# Side-chain replacements in a minibinder against an iron uptake regulatory protein

The target, an iron uptake regulatory protein from Thermotogae: MKRYAEMLKERNIRPTVQRIEILKFIVESKRHPSADEIYEHLKGKIHAISRATVYNTVSLLSEKKVIKEIITPSSIRYDFELVEHHHFYCTKCKKVYDIFESLPEVPKIDSVEGHKVMNIQYCLVGICKDCLNGGE

The starting design, a 77-residue minibinder: GYREQLELYRQYRRFYHREARKFREMYQELIDALAAAGGRDEEIKEELREFRYNFRKMKRKYRRFLRAMRAYLRRLQ

Computed backbone of the complex, before any changes:
Amino acid sequence: MKRYAEMLKERNIRPTVQRIEILKFIVESKRHPSADEIYEHLKGKIHAISRATVYNTVSLLSEKKVIKEIITPSSIRYDFELVEHHHFYCTKCKKVYDIFESLPEVPKIDSVEGHKVMNIQYCLVGICKDCLNGGE
Amino acid sequence: GYREQLELYRQYRRFYHREARKFREMYQELIDALAAAGGRDEEIKEELREFRYNFRKMKRKYRRFLRAMRAYLRRLQ
């Protein structure tokens, strides 16, 4: 609890109980939860938490770079990043996997159309190995 | 391939429409909560302002994304 409150304070985010619990769940879930999954987990544990509060919180955390958004064809998922990595979304089972394996080097592009480029990340979309092996 | 990208585009489009409906429902829930508080709950008012901002941002982001996907589909034809 104090660790998560400090993470929020470092980014100038007031560490309310709701914000702490939302961040805690994202960090500890290891599953890249959606806002709906966060809400379902917390609605019986935190009095009067609303879906709107969850969405506002994950939007704030994303803007302040505490977490990252993963936009998939079925949902927006949220990831707490400790190490630079990529993501893979399966179109059959809709799971999001972390990809730590070295992919072809991300192009080093300093600017594009006059914009300064600071980071490039892959989000791969396809059929995961479990679905290819009939695990669906 | 073109057909695979078209199917992905349709999935993102369906997702956007579902999310927009959910956001409208959540917005109405906040409106109803403010009304139940006699229009005087400052925390609900602040949440409502924040939600409007996030909803507009979500819509803008997805519309841009869908436009980019359509442009890509045209190049695949």

The site has a helical part, including target D36, R51, A52, T53, Y55, N56, S59 and E63, and a strand-and-loop part running from target E69 to I76. Binder helix 1 reaches from the target's P73 loop across to Y55 and A52, while helix 2 lies along target T53, N56 and E63 and continues to E69 and I71. All structures and outcomes here come from prediction, and none is measured. Each variant is built on the running best, initially the starting design.

1. Q: What does E50P, in binder helix 2, do? A: It is predicted to weaken binding. Proline rests against target N56 as the glutamate does, but binder Y53 loses its hydrogen bond to target E63. Proline lacks a backbone NH and probably disturbs the helix.

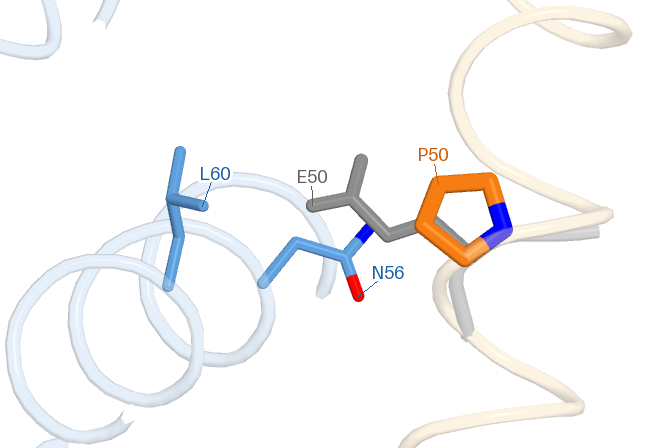
E50P near target N56 and L60, with the old side chain gray, the new one orange and target residues blue. The close-ups each come from a single predicted structure, whose polar contacts are dashed; only those that persist from model to model count as bonds in the text.

2. Q: How does F15L, in helix 1, fare? A: It ranks higher and becomes the running best. Phenylalanine spreads over target P73 through I76, whereas leucine touches only S75. However, binder R18 gains a hydrogen bond to the target S74 backbone, binder M26 reaches target A52, and binder E19 leaves the like-charged target D36 and meets I76. The smaller side chain may let the helix settle more comfortably.

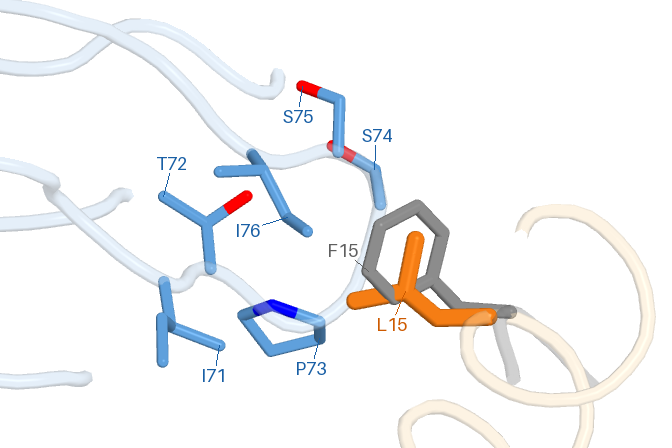
F15L beside target residues I71 through I76.

3. Q: What follows from E50I/F51V in helix 2? A: The variant is a far poorer predicted binder. Binder I50 still meets target N56, but V51 only grazes target A52 and N56. Binder E47 loses hydrogen bonds to target T53 and N56, and binder F23 leaves target Y55. Both new residues are β-branched, which may suit the helix poorly, though their effects cannot be separated.

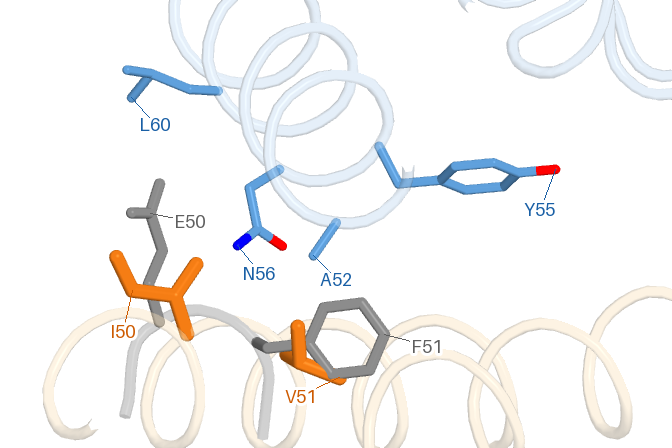
E50I/F51V with target A52, Y55, N56 and L60.

4. Q: Where does E50R/K61H, also in helix 2, rank? A: It ranks far lower. Binder R50 stays against target N56 but brings positive charge close to target R19, and histidine gives up binder K61's salt bridge to target E69. Binder E47 also loses its bond to the target T53 backbone, although binder F51 gains contact with target Y55. Either charge change could be responsible.

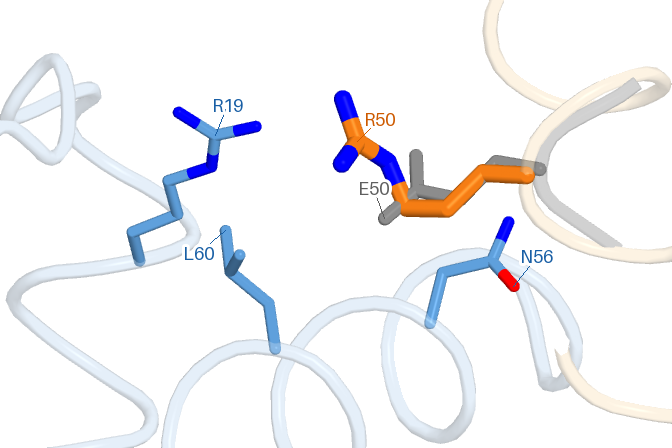
E50R with target R19, N56 and L60.

5. Q: What is the effect of F51L alone? A: The predicted effect is positive, and F51L joins F15L in the running best. Leucine gives up the ring's contact with target A52 but stays against N56, to which its backbone now forms a hydrogen bond. A smaller, helix-friendly hydrophobe plausibly allows a closer approach.

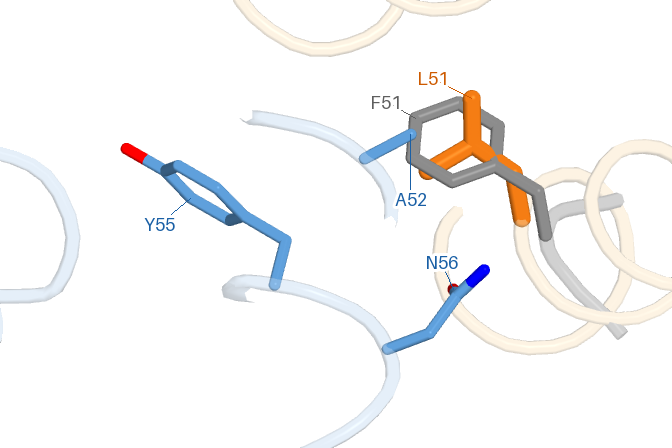
F51L with target A52, Y55 and N56.

6. Q: How does Y12E/L51S, one replacement in each helix, compare? A: It is expected to be a far weaker binder. In the running best, Y12 covers target I71, T72 and P73, and L51 sits against target N56. The variant cannot be placed reliably on the target, so its contacts are unknown. Lost hydrophobic packing at either position is a plausible cause.

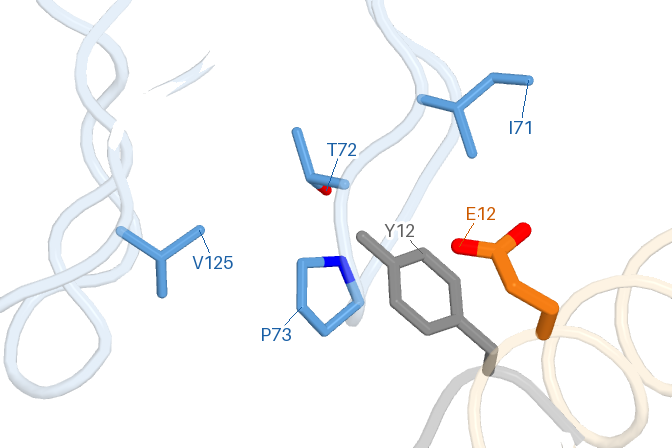
Y12E with target I71, T72, P73 and V125.

7. Q: What about E29Q/E47Y, again spanning both helices? A: The predicted effect is strongly negative. Binder position 29 has no lasting target contact in either form. Tyrosine only brushes target Q18, T53 and N56, losing E47's hydrogen bonds to the latter two. Binder M26 and L51 also part from target A52 and N56, respectively. The bulky ring is the likelier cause, though it is not tested alone.

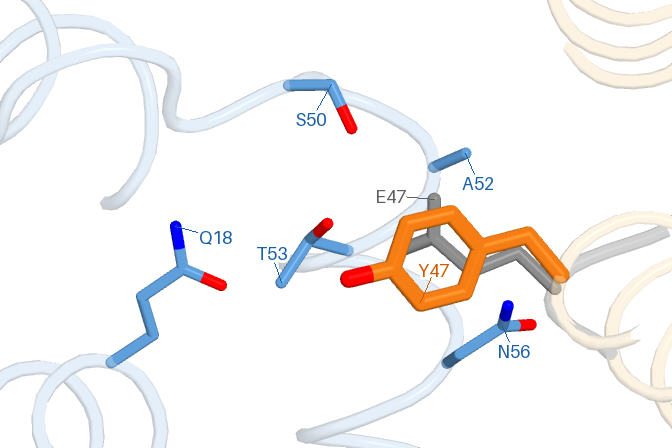
E47Y among target Q18, S50, A52, T53 and N56.

8. Q: What does K57R do in helix 2? A: The rank is about unchanged, and K57 stays. Lysine's salt bridge to target E63 gives way to a glancing contact, suggesting that this bridge is not essential.

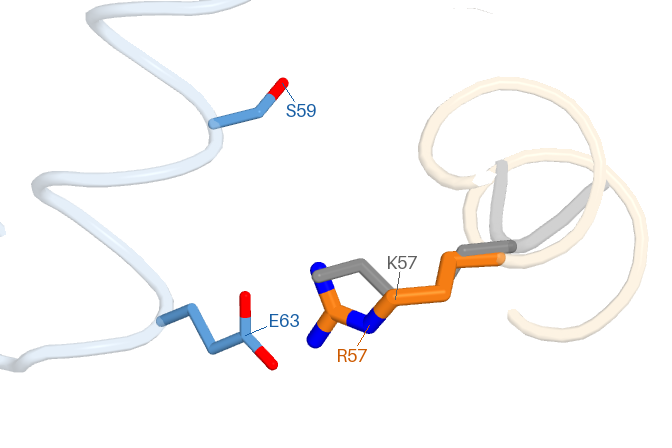
K57R near target S59 and E63.

9. Q: How does E50Q fare? A: Its predicted effect is neutral, and it is not kept. Glutamine lies against target N56 just as glutamate does, so the negative charge appears dispensable.

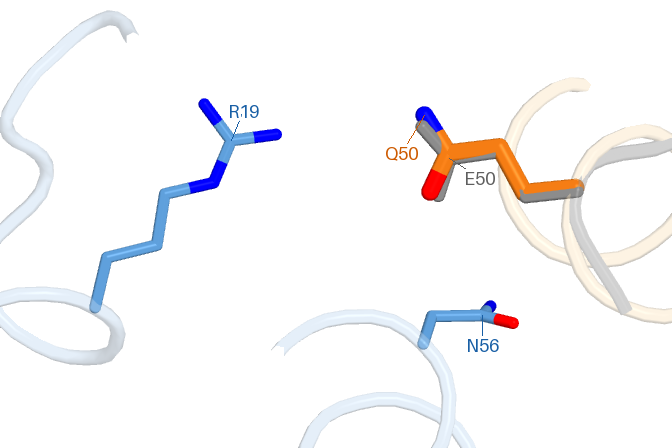
E50Q near target R19 and N56.

10. Q: What happens with E19W in helix 1? A: It is a poorer predicted binder. Glutamate lies against target I76, whereas tryptophan meets target Y55 and binder M58 takes up the I76 contact. The large ring may fit awkwardly, but the contacts do not clearly explain the decline.

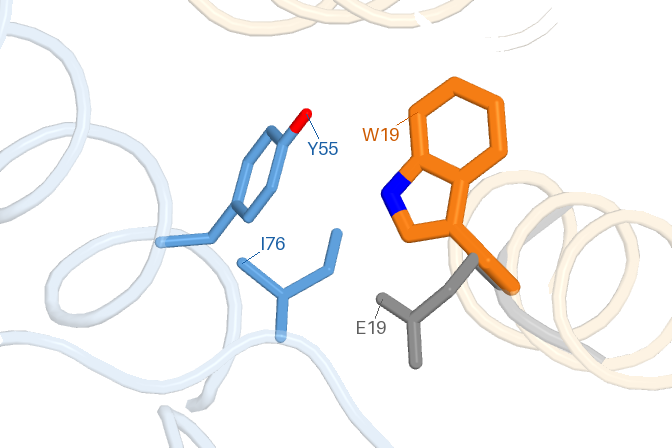
E19W with target Y55 and I76.

11. Q: Where does Q11R, early in helix 1, rank? A: It ranks about level with the running best, which keeps Q11. Both side chains lean on target P73, and the added charge finds no partner.

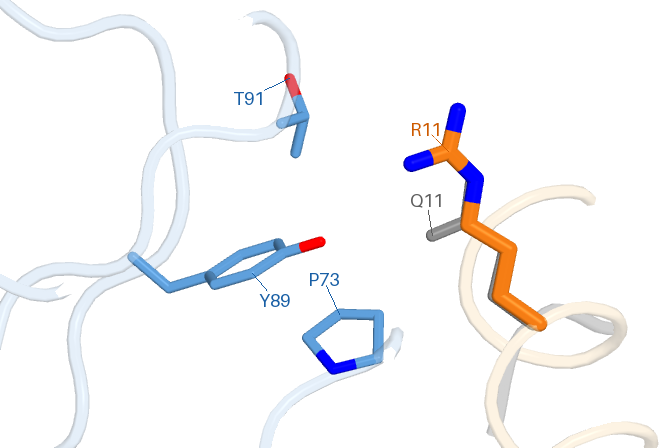
Q11R with target P73, Y89 and T91.

12. Q: What is the effect of M26T in helix 1? A: It is predicted to weaken binding. Threonine still touches target R51, A52 and Y55, and binder L15 and K22 even gain packing, so no lost partner explains the result. Perhaps the short, polar, β-branched side chain fills this patch less well than methionine.

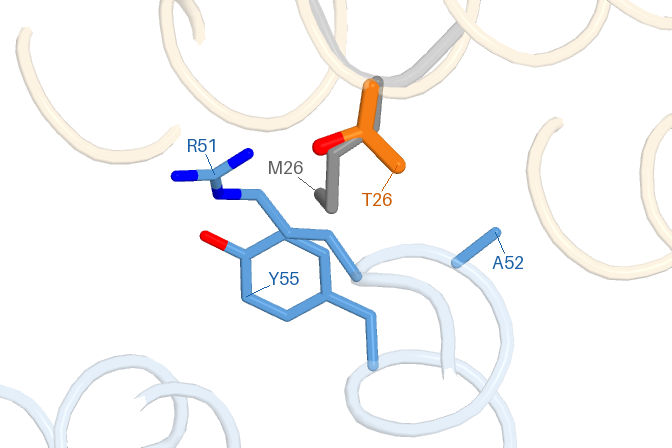
M26T against target R51, A52 and Y55.

13. Q: How does E7A, near the start of helix 1, compare? A: Predicted binding is essentially unchanged, and E7 stays. Neither side chain makes persistent contact with the target, which fits the result.

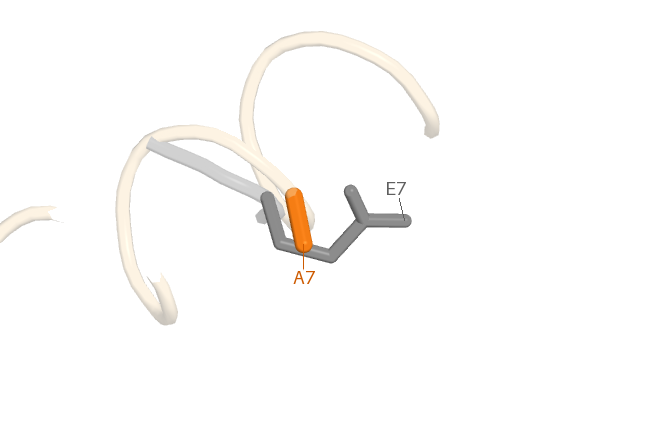
E7A, with no target residue near enough to draw.

14. Q: What follows from F23M/N54H, one replacement per helix? A: The variant ranks about the same and is not kept. Binder M23 reaches target Y55, which F23 no longer touches steadily in the running best. Binder H54 rests on target N56 and S59 but lacks asparagine's hydrogen bond to N56, while binder Y53 gains packing against target E63. Gains and losses may cancel, or each may be small.

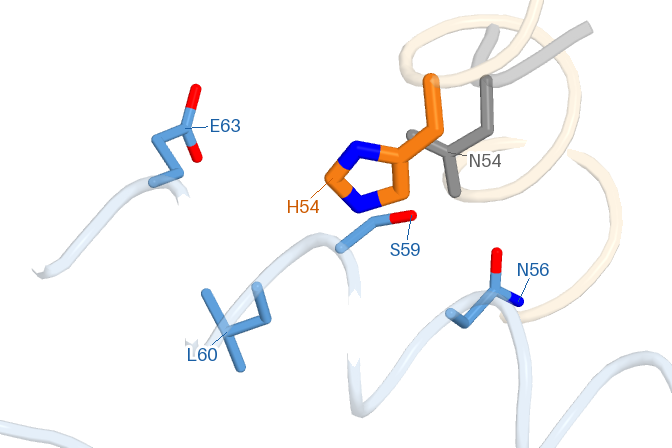
N54H with target N56, S59, L60 and E63.

15. Q: What does E47V do? A: It is expected to bind about equally well, and E47 stays. Valine loses the hydrogen bond to target T53 but keeps the one from its own backbone to target N56. Since the tyrosine variant loses both, the backbone's placement may matter more than the carboxylate.

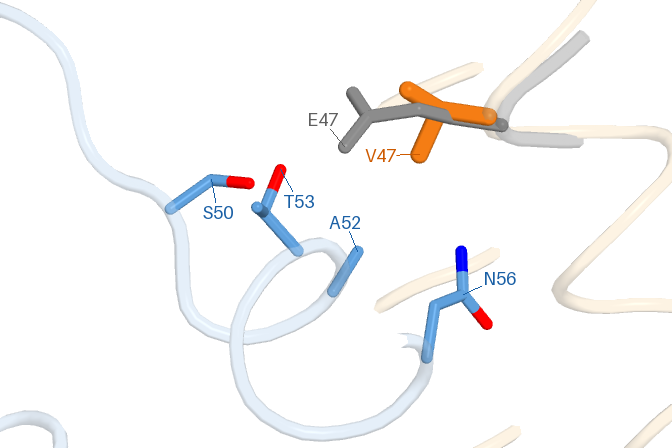
E47V among target S50, A52, T53 and N56.

16. Q: How does Y62V, in helix 2, fare? A: The predicted effect is neutral, so Y62 remains. Valine falls short of target I71 and I76, which tyrosine covers, and binder E50 leaves target N56. Binder M58 gains contact with target I76, perhaps compensating.

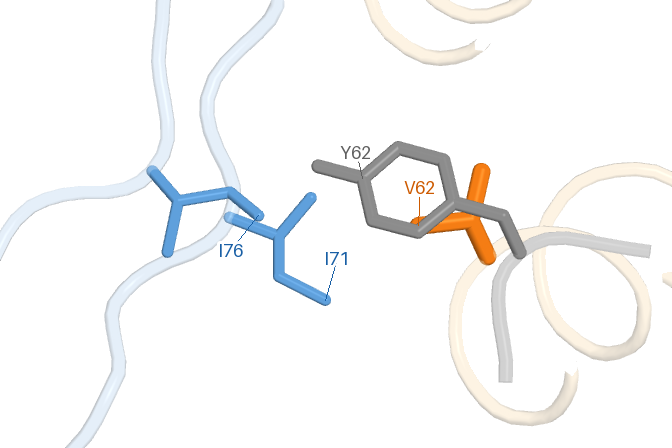
Y62V near target I71 and I76.

17. Q: What happens with F23Y/Y27E in helix 1? A: The variant is a better predicted binder and becomes the running best. Binder Y23 settles against target Y55, where phenylalanine has no lasting hold, while position 27 stays without a regular target partner. Aromatic packing is a plausible reason, but neither replacement is tested alone.

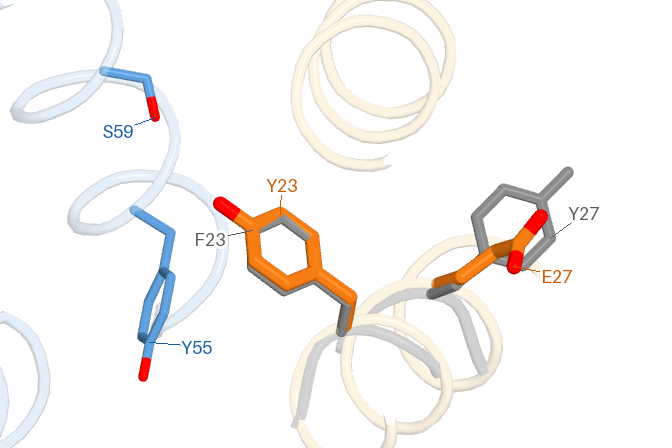
F23Y/Y27E with target Y55 and S59.

The best design overall carries F15L/F23Y/Y27E/F51L. It ranks far higher than the start, and its interface is predicted with confidence.

Its sequence: GYREQLELYRQYRRLYHREARKYREMEQELIDALAAAGGRDEEIKEELRELRYNFRKMKRKYRRFLRAMRAYLRRLQ

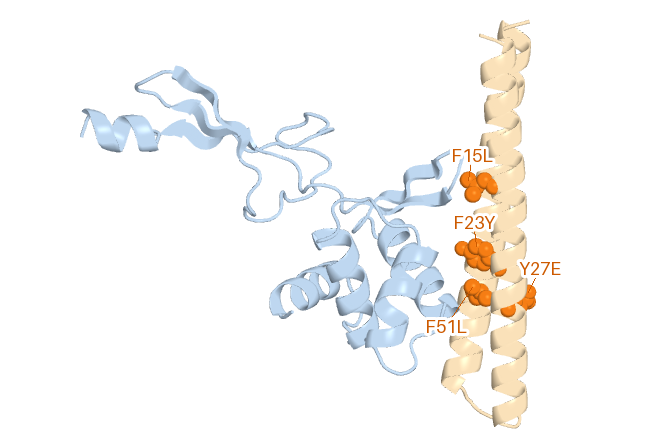
The final complex, with the target pale blue, the binder pale orange and side chains that differ from the start as orange spheres.

Along the target's strands and loop, the predictions favor leucine over phenylalanine at binder position 15, with Y12 covering target I71 to P73. Around target A52 and Y55, they favor methionine over threonine at binder position 26, and Y23 together with E27. At target N56, they favor binder L51 and backbone hydrogen bonds from positions 47 and 51. The best design also pairs binder K22, K57 and K61 with target D36, E63 and E69, although K57's bridge seems dispensable and K22 is never varied.

Binder positions 7, 11, 57 and 62 tolerate the replacements tried, and valine at 47 or glutamine at 50 is also acceptable. The predictions disfavor proline at 50 and tryptophan at 19. The largest losses all come from paired replacements, so their warnings are less specific: avoid β-branched residues at 50 and 51, polar replacements at 12 and 51, a bulky ring at 47, and positive charge near target R19 combined with the loss of binder K61.